A tryptophan in a loop near the end of ribosomal silencing factor RsfS, from the Terrabacteria group, marks the site that this nanobody is modelled against. The site also takes in helical leucines and aromatic residues, the face of a sheet, and a serine-bearing loop.

The target sequence: MSELGSDNFQVEPSEHPVLDTHTAVRSEESRAMALRVAEVISDTPASDTLVIDIQDLSSVADYFVICSGDNDRQVRAISRELLDRFEEAGLRPRRQEGDPSSGWMVMDYGDVIVHIFNTRQREFYRLEELWAEAPTLLAIQ

The starting nanobody, numbered sequentially along its chain: DVQLQESGGGLVQAGGSLRLSCAASGSFSGYDAVGWWRQAPGKEREFVARIFDPDSTRLADSVKGRFTISIDSAENTLALQMNRLKPEDTAVYYCFAYVIMIYWGQGTQVTVSS

The two are predicted to dock like this:
């Protein structure tokens, strides 16, 4: 769940087409959320972080944030840090899937889905290959 | 849990064709991505093809122009039409589905003889 950053419009007469500010604001909010996730992850020992713009390919989300921990313990630590930081901001994922002992955790924040792998599972699944044609917004390490 | 079952594999001569099918326990319209991977003897699993929706498909370079992926919504099946088969296409072919994690089928053997 995310809060839309509503525009505060004054009504104005215009000879030009009115832009759809709600669409632009929502698109900007989901992008900002994805970058915020990556920023939080950058404060953890995670590696190989990608932010991928999947909105033209996926009907269920706008962005993936994918990162790796060295092992299952780090996957758990990264996931807990992310959950704690966003809960302080009043955000919870609408669902979580996976298990640190399996080496793959997923946190579904609606428009942004976060994938936290251990290194072995990252290489095995190559999840980003399924969305290879999607633009990469950010790549760290 | 997502259940996937492949069918249509078999033995075929080089240059021939096969059509693989995958049935799913849920509607394919409910998955974010569906497709096919394959694993040849002694090799790592490799991507073959996937669909996000009817207008968004991707095929591996090694099979472009020879394979076609499609969904039959009426029968709720995913298909892989494989034409001009080569011996190097010999592999176990796995159907997969992505919701927020990846699920695999059991695989169907395709053997292409020269």
């Amino acid at each position: 769940m995310s809060e839309l950053g509503s525009d505060n419009f004054q009504v104005e007469p215009s000879e030009h087409p009115v832009l759809d500010t709600h669409t632009a604001v929502r698109s900007e909010e989901s992008r900002a959320m994805a970058l915020r996730v990556a920023e939080v992850i950058s404060d953890t020992p995670a590696s190989d972080t990608l932010v991928i713009d999947i909105q033209d390919l996926s009907s269920v989300a706008d962005y993936f944030v994918i990162c790796s921990g060295d092992n299952d313990r780090q996957v758990r630590a990264i996931s807990r840090e992310l959950l704690d930081r966003f809960e302080e901001a009043g955000l919870r994922p609408r669902r979580q899937e996976g298990d640190p002992s399996s080496g793959w955790m997923v946190m579904d924040y609606g428009d942004v889905i976060v994938h936290i792998f251990n290194t072995r599972q990252r290489e095995f699944y190559r999840l980003e290959e399924l969305w290879a044609e999607a633009p990469t917004l950010l790549a760290i390490q | 849990d997502v259940q996937l079952q492949e069918s249509g594999g078999g033995l075929v001569q080089a240059g021939g064709s096969l059509r693989l099918s995958c049935a799913a326990s849920g509607s394919f319209s409910g998955y974010d991505a569906v497709g096919w991977w394959r694993q040849a003897p002694g090799k790592e699993r490799e991507f073959v093809a996937r669909i996000f929706d009817p207008d968004s498909t991707r095929l591996a370079d090694s099979v472009k122009g020879r394979f076609t992926i499609s969904i039959d919504s009426a029968e709720n099946t995913l298909a892989l039409q494989m034409n001009r088969l080569k011996p190097e296409d010999t592999a176990v072919y796995y159907c997969f589905a992505y919701v927020i994690m990846i699920y695999w089928g059991q695989g169907t053997q395709v053997t292409v003889s020269s």

All structures and outcomes here are computed, and none has been checked by experiment. Each mutant is compared with the reference, the best design up to that point.

## Positions 98 and 102

What happens with tyrosine 98 to serine and isoleucine 102 to valine, both in the binder's CDR3?

Computed binding is about level, and neither replacement is kept. Tyr98 lies against target Phe64, Leu127 and Trp131 and hydrogen-bonds to His115, whereas serine only grazes Trp131. Val102 keeps target Trp104 and Tyr125 but trades Leu127 for Leu130. A new hydrogen bond from binder Asp32 to target Ser59 may help offset the missing ring.

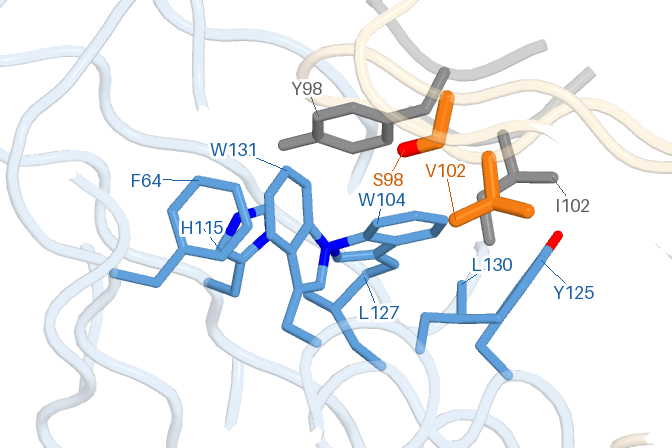
Tyrosine 98 to serine and isoleucine 102 to valine, old side chains gray and new orange, with target residues including His115, Tyr125 and Trp131 in blue. Here and below, any dashes link polar atoms that lie close in one sampled model; the text counts only contacts that most of the models share.

## Positions 52 and 98

How does phenylalanine 52 to glutamate fare alongside tyrosine 98 to tryptophan?

Predicted affinity is far lower. In the reference, Phe52 of CDR2 rests on target Leu57 and Trp131. A charge beside these nonpolar groups, or extra bulk at 98, could be costly, but the mutant cannot be placed reliably.

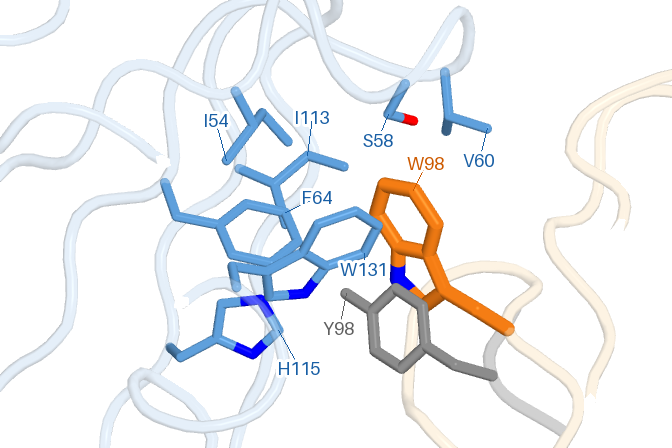
Tyrosine 98 to tryptophan, with target Phe64, His115 and Trp131.

## Position 52

What does phenylalanine 52 to tryptophan do alone?

The mutant ranks lower. Its binding geometry is uncertain, so it is only an inference that the larger double ring fits poorly against target Leu57 and Trp131.

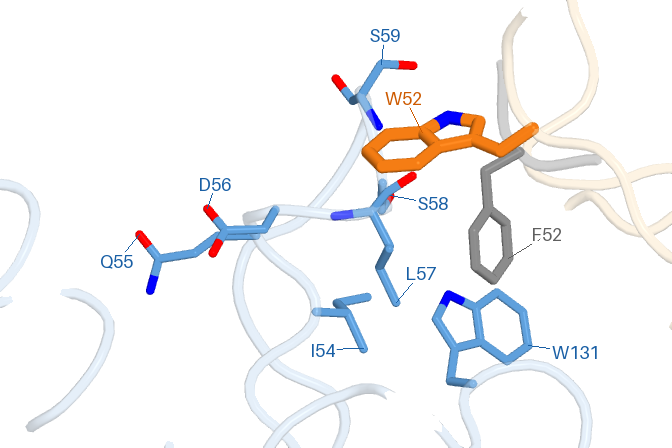
Phenylalanine 52 to tryptophan, laid onto the earlier design's pose beside target Leu57 and Trp131.

## Position 58

And arginine 58 to isoleucine, further along CDR2?

Computed binding goes down. Binder Arg58 donates a hydrogen bond to the backbone of target Glu129, which an isoleucine side chain cannot do. The spot may prefer a long polar residue, though no dependable structure of the mutant emerges.

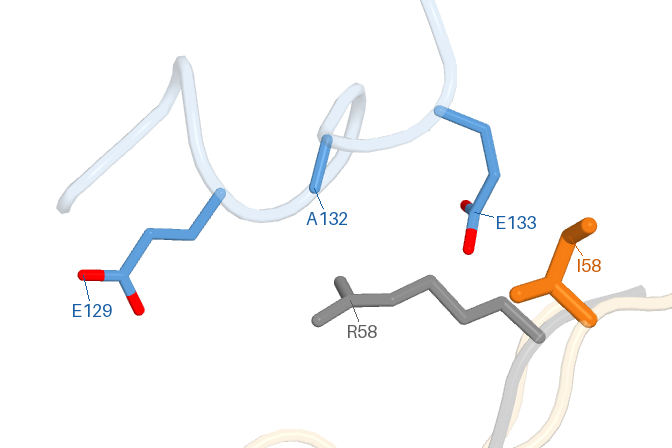
Arginine 58 to isoleucine, with target Glu129, Ala132 and Glu133.

## Position 101

What follows from methionine 101 to arginine in CDR3?

This replacement is computed to be unfavorable. Met101 lies across target Glu97, Gly98, Trp104 and Val106. The arginine's placement is unresolved, but a flexible, uncharged chain plausibly suits the tryptophan and valine better, despite the nearby glutamate.

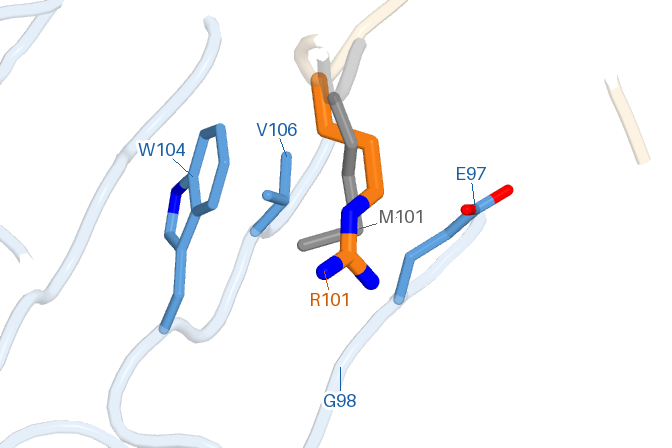
Methionine 101 to arginine, with target Glu97, Trp104 and Val106.

## Positions 53 and 58

How do aspartate 53 to serine and arginine 58 to lysine perform together in CDR2?

Predicted affinity is higher, and both replacements enter the reference. Like the aspartate, Ser53 only brushes target Leu57, adding a light touch on Ser59. Lys58 gives up the bond to target Glu129 and just reaches Glu133. Elsewhere, binder Arg45 gains a hydrogen bond to the backbone of target Phe124, while Tyr98 loses its bond to target His115. These mixed changes do not clearly explain the gain.

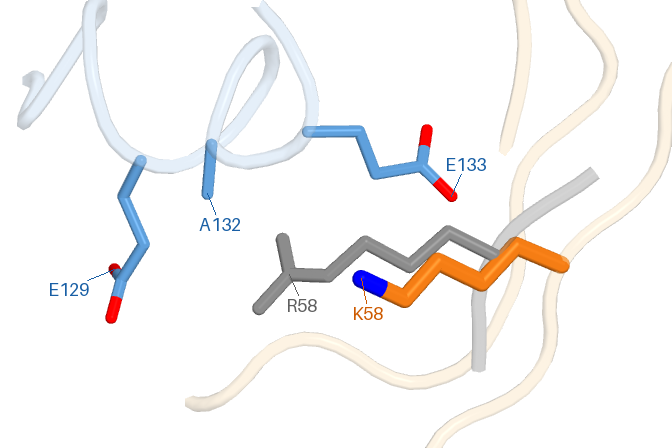
Arginine 58 to lysine, with target Glu129, Ala132 and Glu133.

## Positions 52 and 101

Where does phenylalanine 52 to asparagine, with methionine 101 to arginine, leave the design?

It ranks lower. Asn52 hydrogen-bonds to the backbone of target Leu57 but gives up the ring's packing against Leu57, Leu130 and Trp131. Arg101 holds target Trp104 and Val106 while losing Glu97 and Gly98. New hydrogen bonds, here and elsewhere, apparently do not repay the lost packing.

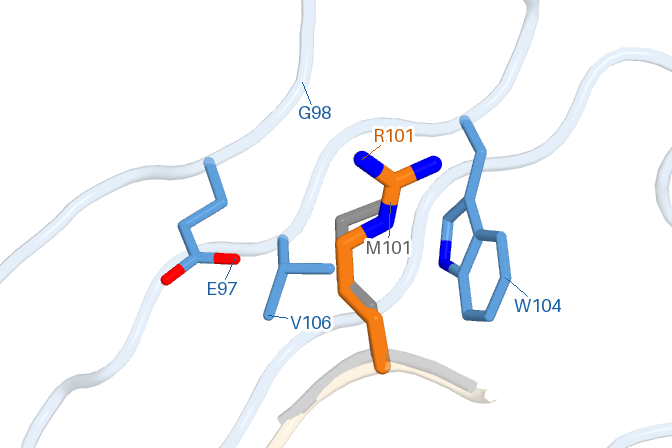
Methionine 101 to arginine, beside target Glu97, Gly98, Trp104 and Val106.

## Positions 50 and 98

What about arginine 50 to asparagine with tyrosine 98 to phenylalanine?

Computed binding goes down sharply. Arg50 of CDR2 leans on target Leu130 and forms a salt bridge with Glu133, which short, neutral asparagine cannot reproduce. Phenylalanine removes only the hydroxyl at 98. The mutant has no trustworthy pose, and the two effects cannot be separated.

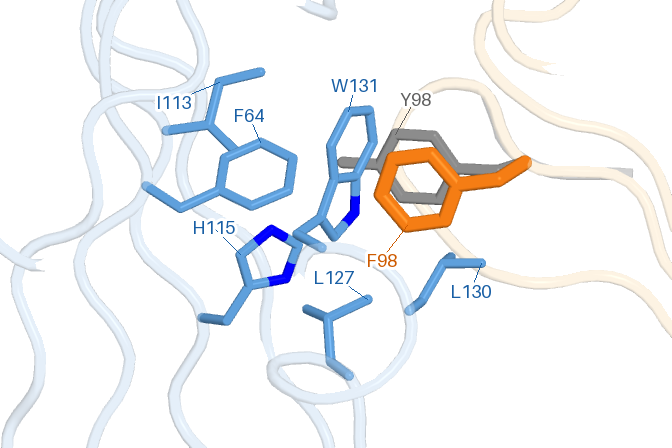
Tyrosine 98 to phenylalanine, with target Phe64, His115 and Trp131.

## Positions 52 and 101 again

What if phenylalanine 52 to leucine accompanies methionine 101 to arginine?

Predicted affinity is lower. Leu52 preserves contact with target Leu57 and Trp131, though not Leu130, while Arg101 retains only target Trp104. The arginine is the likelier cause, since it is also computed to be unfavorable alone in the starting design.

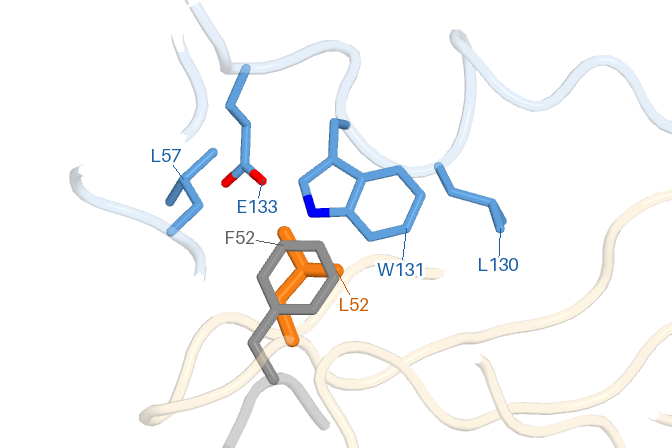
Phenylalanine 52 to leucine, with target Leu57, Leu130 and Trp131.

## Positions 100 and 101

How does the design respond to isoleucine 100 to leucine and methionine 101 to glycine?

The pair is computed to be strongly unfavorable. In the reference these CDR3 neighbors cover the target's sheet, Ile100 over Arg95, Glu97 and Val106, with Met101 reaching Trp104. Glycine removes a side chain and loosens the backbone, which could undo that cover, although the mutant's position remains undetermined.

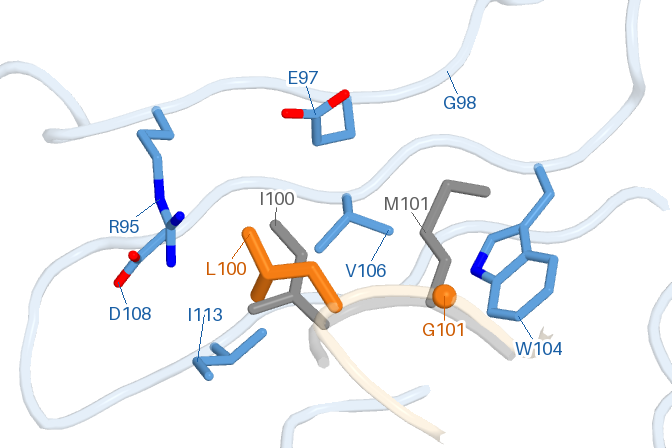
Isoleucine 100 to leucine and methionine 101 to glycine, with target Arg95, Glu97, Trp104 and Val106.

## Positions 96 and 98

What comes of phenylalanine 96 to leucine plus tyrosine 98 to arginine?

This mutant ranks far lower. Phe96 of CDR3 normally meets target Leu130, and Tyr98 meets target Phe64, Leu127 and Trp131. Shrinking one side chain while bringing a charge to this hydrophobic patch may be too much, but there is no reliable pose to check.

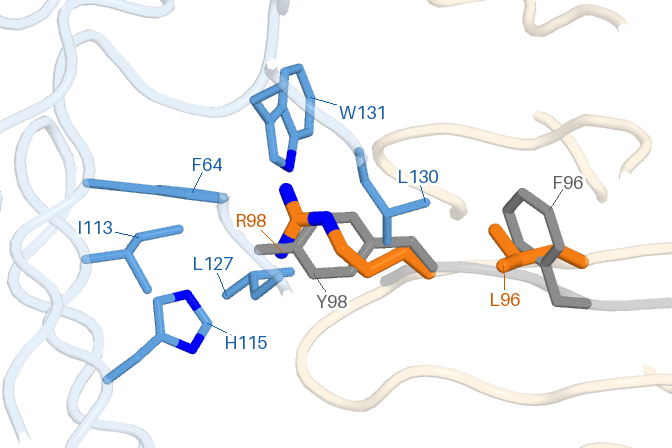
Phenylalanine 96 to leucine and tyrosine 98 to arginine, with target Phe64, Leu127, Leu130 and Trp131.

## Positions 52 and 98 again

Does phenylalanine 52 to glutamine, with tyrosine 98 to leucine, change the prediction?

Yes, predicted affinity is much lower. Both original rings touch target Trp131, so exchanging them for a polar amide and a smaller aliphatic group may leave it poorly covered. The new contacts are too uncertain to describe.

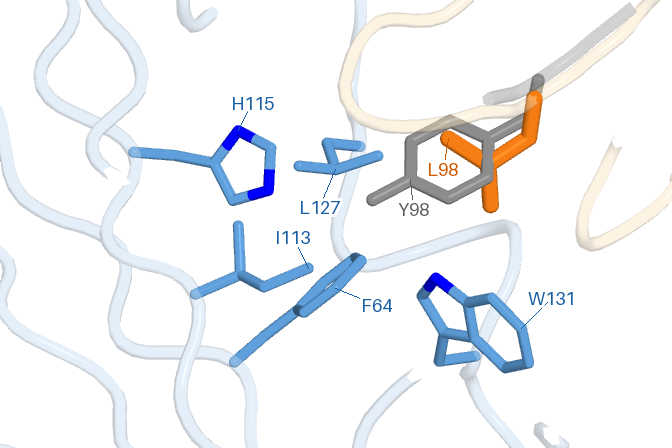
Tyrosine 98 to leucine, with target Phe64, Leu127 and Trp131.

## Positions 50 and 102

What is the effect of arginine 50 to serine with isoleucine 102 to leucine?

Computed binding goes down. Ser50 makes no lasting contact, so the salt bridge to target Glu133 and the packing on Leu130 disappear. Leu102 stays on target Trp104 and Tyr125 but loses Leu127. Either loss could contribute.

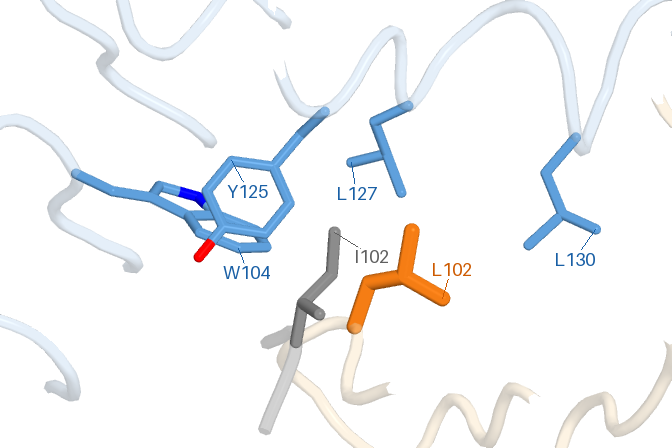
Isoleucine 102 to leucine, with target Trp104, Tyr125 and Leu127.

## Position 54

How does proline 54 to lysine in CDR2 fare?

Computed binding goes up by a wide margin, and Lys54 joins Ser53 and Lys58 in the reference. Proline has no consistent contact, whereas lysine runs along the target loop from Asp56 to Ser59 and hydrogen-bonds to the backbone of Gln55. Its own backbone also bonds with that of target Leu57. Proline restricts the chain and lacks an amide hydrogen, so the gain may owe something to a freed backbone as well as a longer side chain.

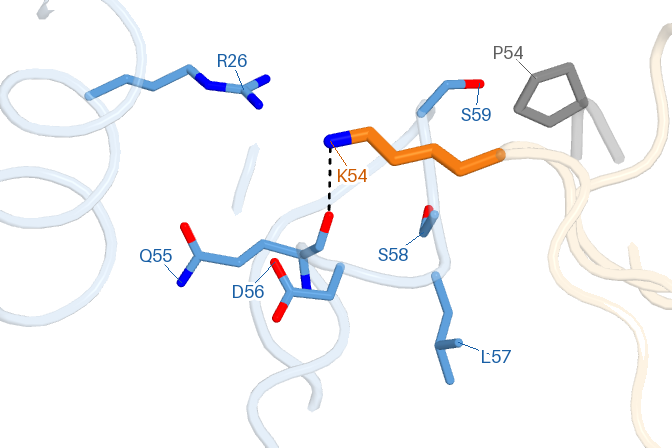
Proline 54 to lysine, with the old binder laid onto the new pose beside target Gln55 through Ser59.

## Positions 52 and 100

What do phenylalanine 52 to leucine and isoleucine 100 to leucine do together?

The combination is computed to be favorable, and both are carried into the reference. Leu52 keeps the ring's partners, target Leu57 and Trp131. Leu100 retains target Arg95, Glu97 and Val106 and adds Asp108 and Ile113. Branching farther from the backbone may let it cover more of the sheet, though neither replacement is tested alone.

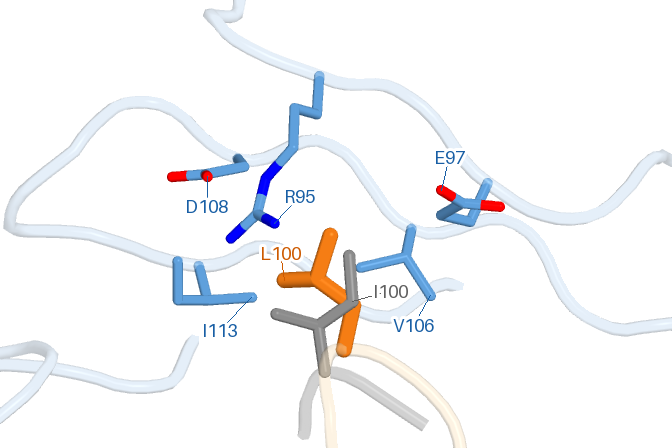
Isoleucine 100 to leucine, with target Val106, Asp108 and Ile113.

## Position 98

What does tyrosine 98 to tryptophan do by itself?

Predicted affinity is lower. The new ring keeps target Leu127 but meets Trp104 and Leu130 in place of Phe64, His115 and Trp131. The hydrogen bond to His115, present again in this reference, is lost. Tryptophan seems too bulky for the tyrosine's niche.

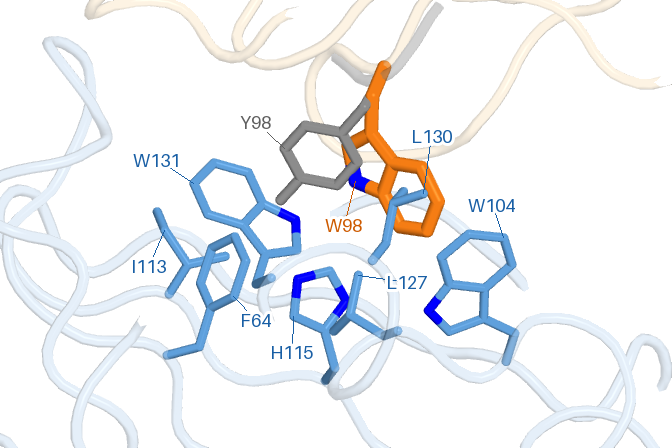
Tyrosine 98 to tryptophan, with target Phe64, Trp104, His115 and Leu130.

## Positions 53 and 98

And serine 53 to aspartate, combined with tyrosine 98 to lysine?

The mutant ranks lower. Asp53 keeps the hydrogen bonds to target Ser59. Lys98 lies along target Phe64, Leu127 and Trp131 but misses His115, and binder Lys54 loses its backbone bond with target Leu57. That loss, or a charge among nonpolar groups, may account for the drop.

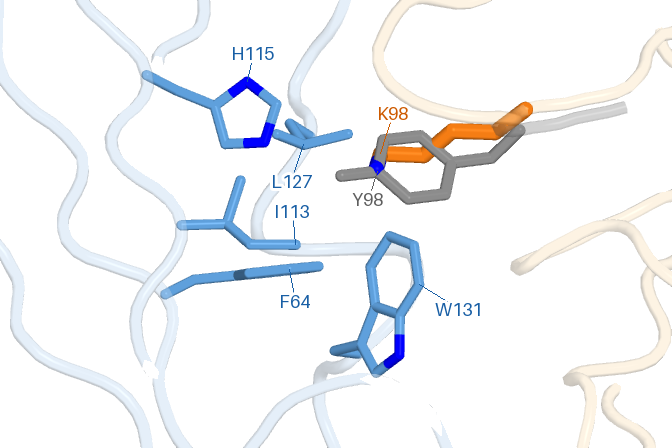
Tyrosine 98 to lysine, with target Phe64, His115, Leu127 and Trp131.

## What the target wants

The best design ranks far higher than the start. It carries phenylalanine 52 to leucine, aspartate 53 to serine, proline 54 to lysine, arginine 58 to lysine and isoleucine 100 to leucine.

Its sequence: DVQLQESGGGLVQAGGSLRLSCAASGSFSGYDAVGWWRQAPGKEREFVARILSKDSTKLADSVKGRFTISIDSAENTLALQMNRLKPEDTAVYYCFAYVLMIYWGQGTQVTVSS

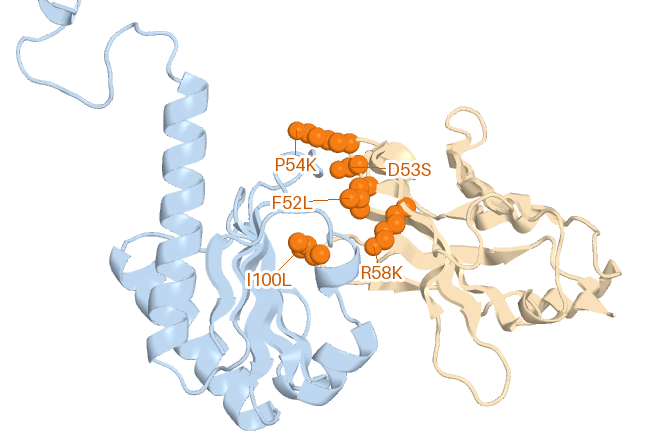
The whole final complex, target pale blue and binder pale orange, with side chains that differ from the start as orange spheres.

The predictions favor a CDR2 that hydrogen-bonds along the target's Gln55 to Ser59 loop, with Lys54 the clearest single gain and Ser53 beside it. They also favor a moderately sized hydrophobic residue at binder position 52 against target Leu57 and Trp131, arginine at 50 for target Glu133, and a long basic residue over isoleucine at 58.

In CDR3, they favor nonpolar Leu100, Met101 and Ile102 across the target's sheet and adjoining helix, and Tyr98 against target Phe64, His115 and Trp131. That tyrosine is not indispensable, since serine paired with Val102 ranks level with the start.

The clearest things to avoid are tryptophan at binder positions 52 or 98 and arginine at 101. Polar residues at 52, positive charge at 98, glycine at 101 and loss of Arg50 also go with lower predicted affinity, though only paired replacements test them.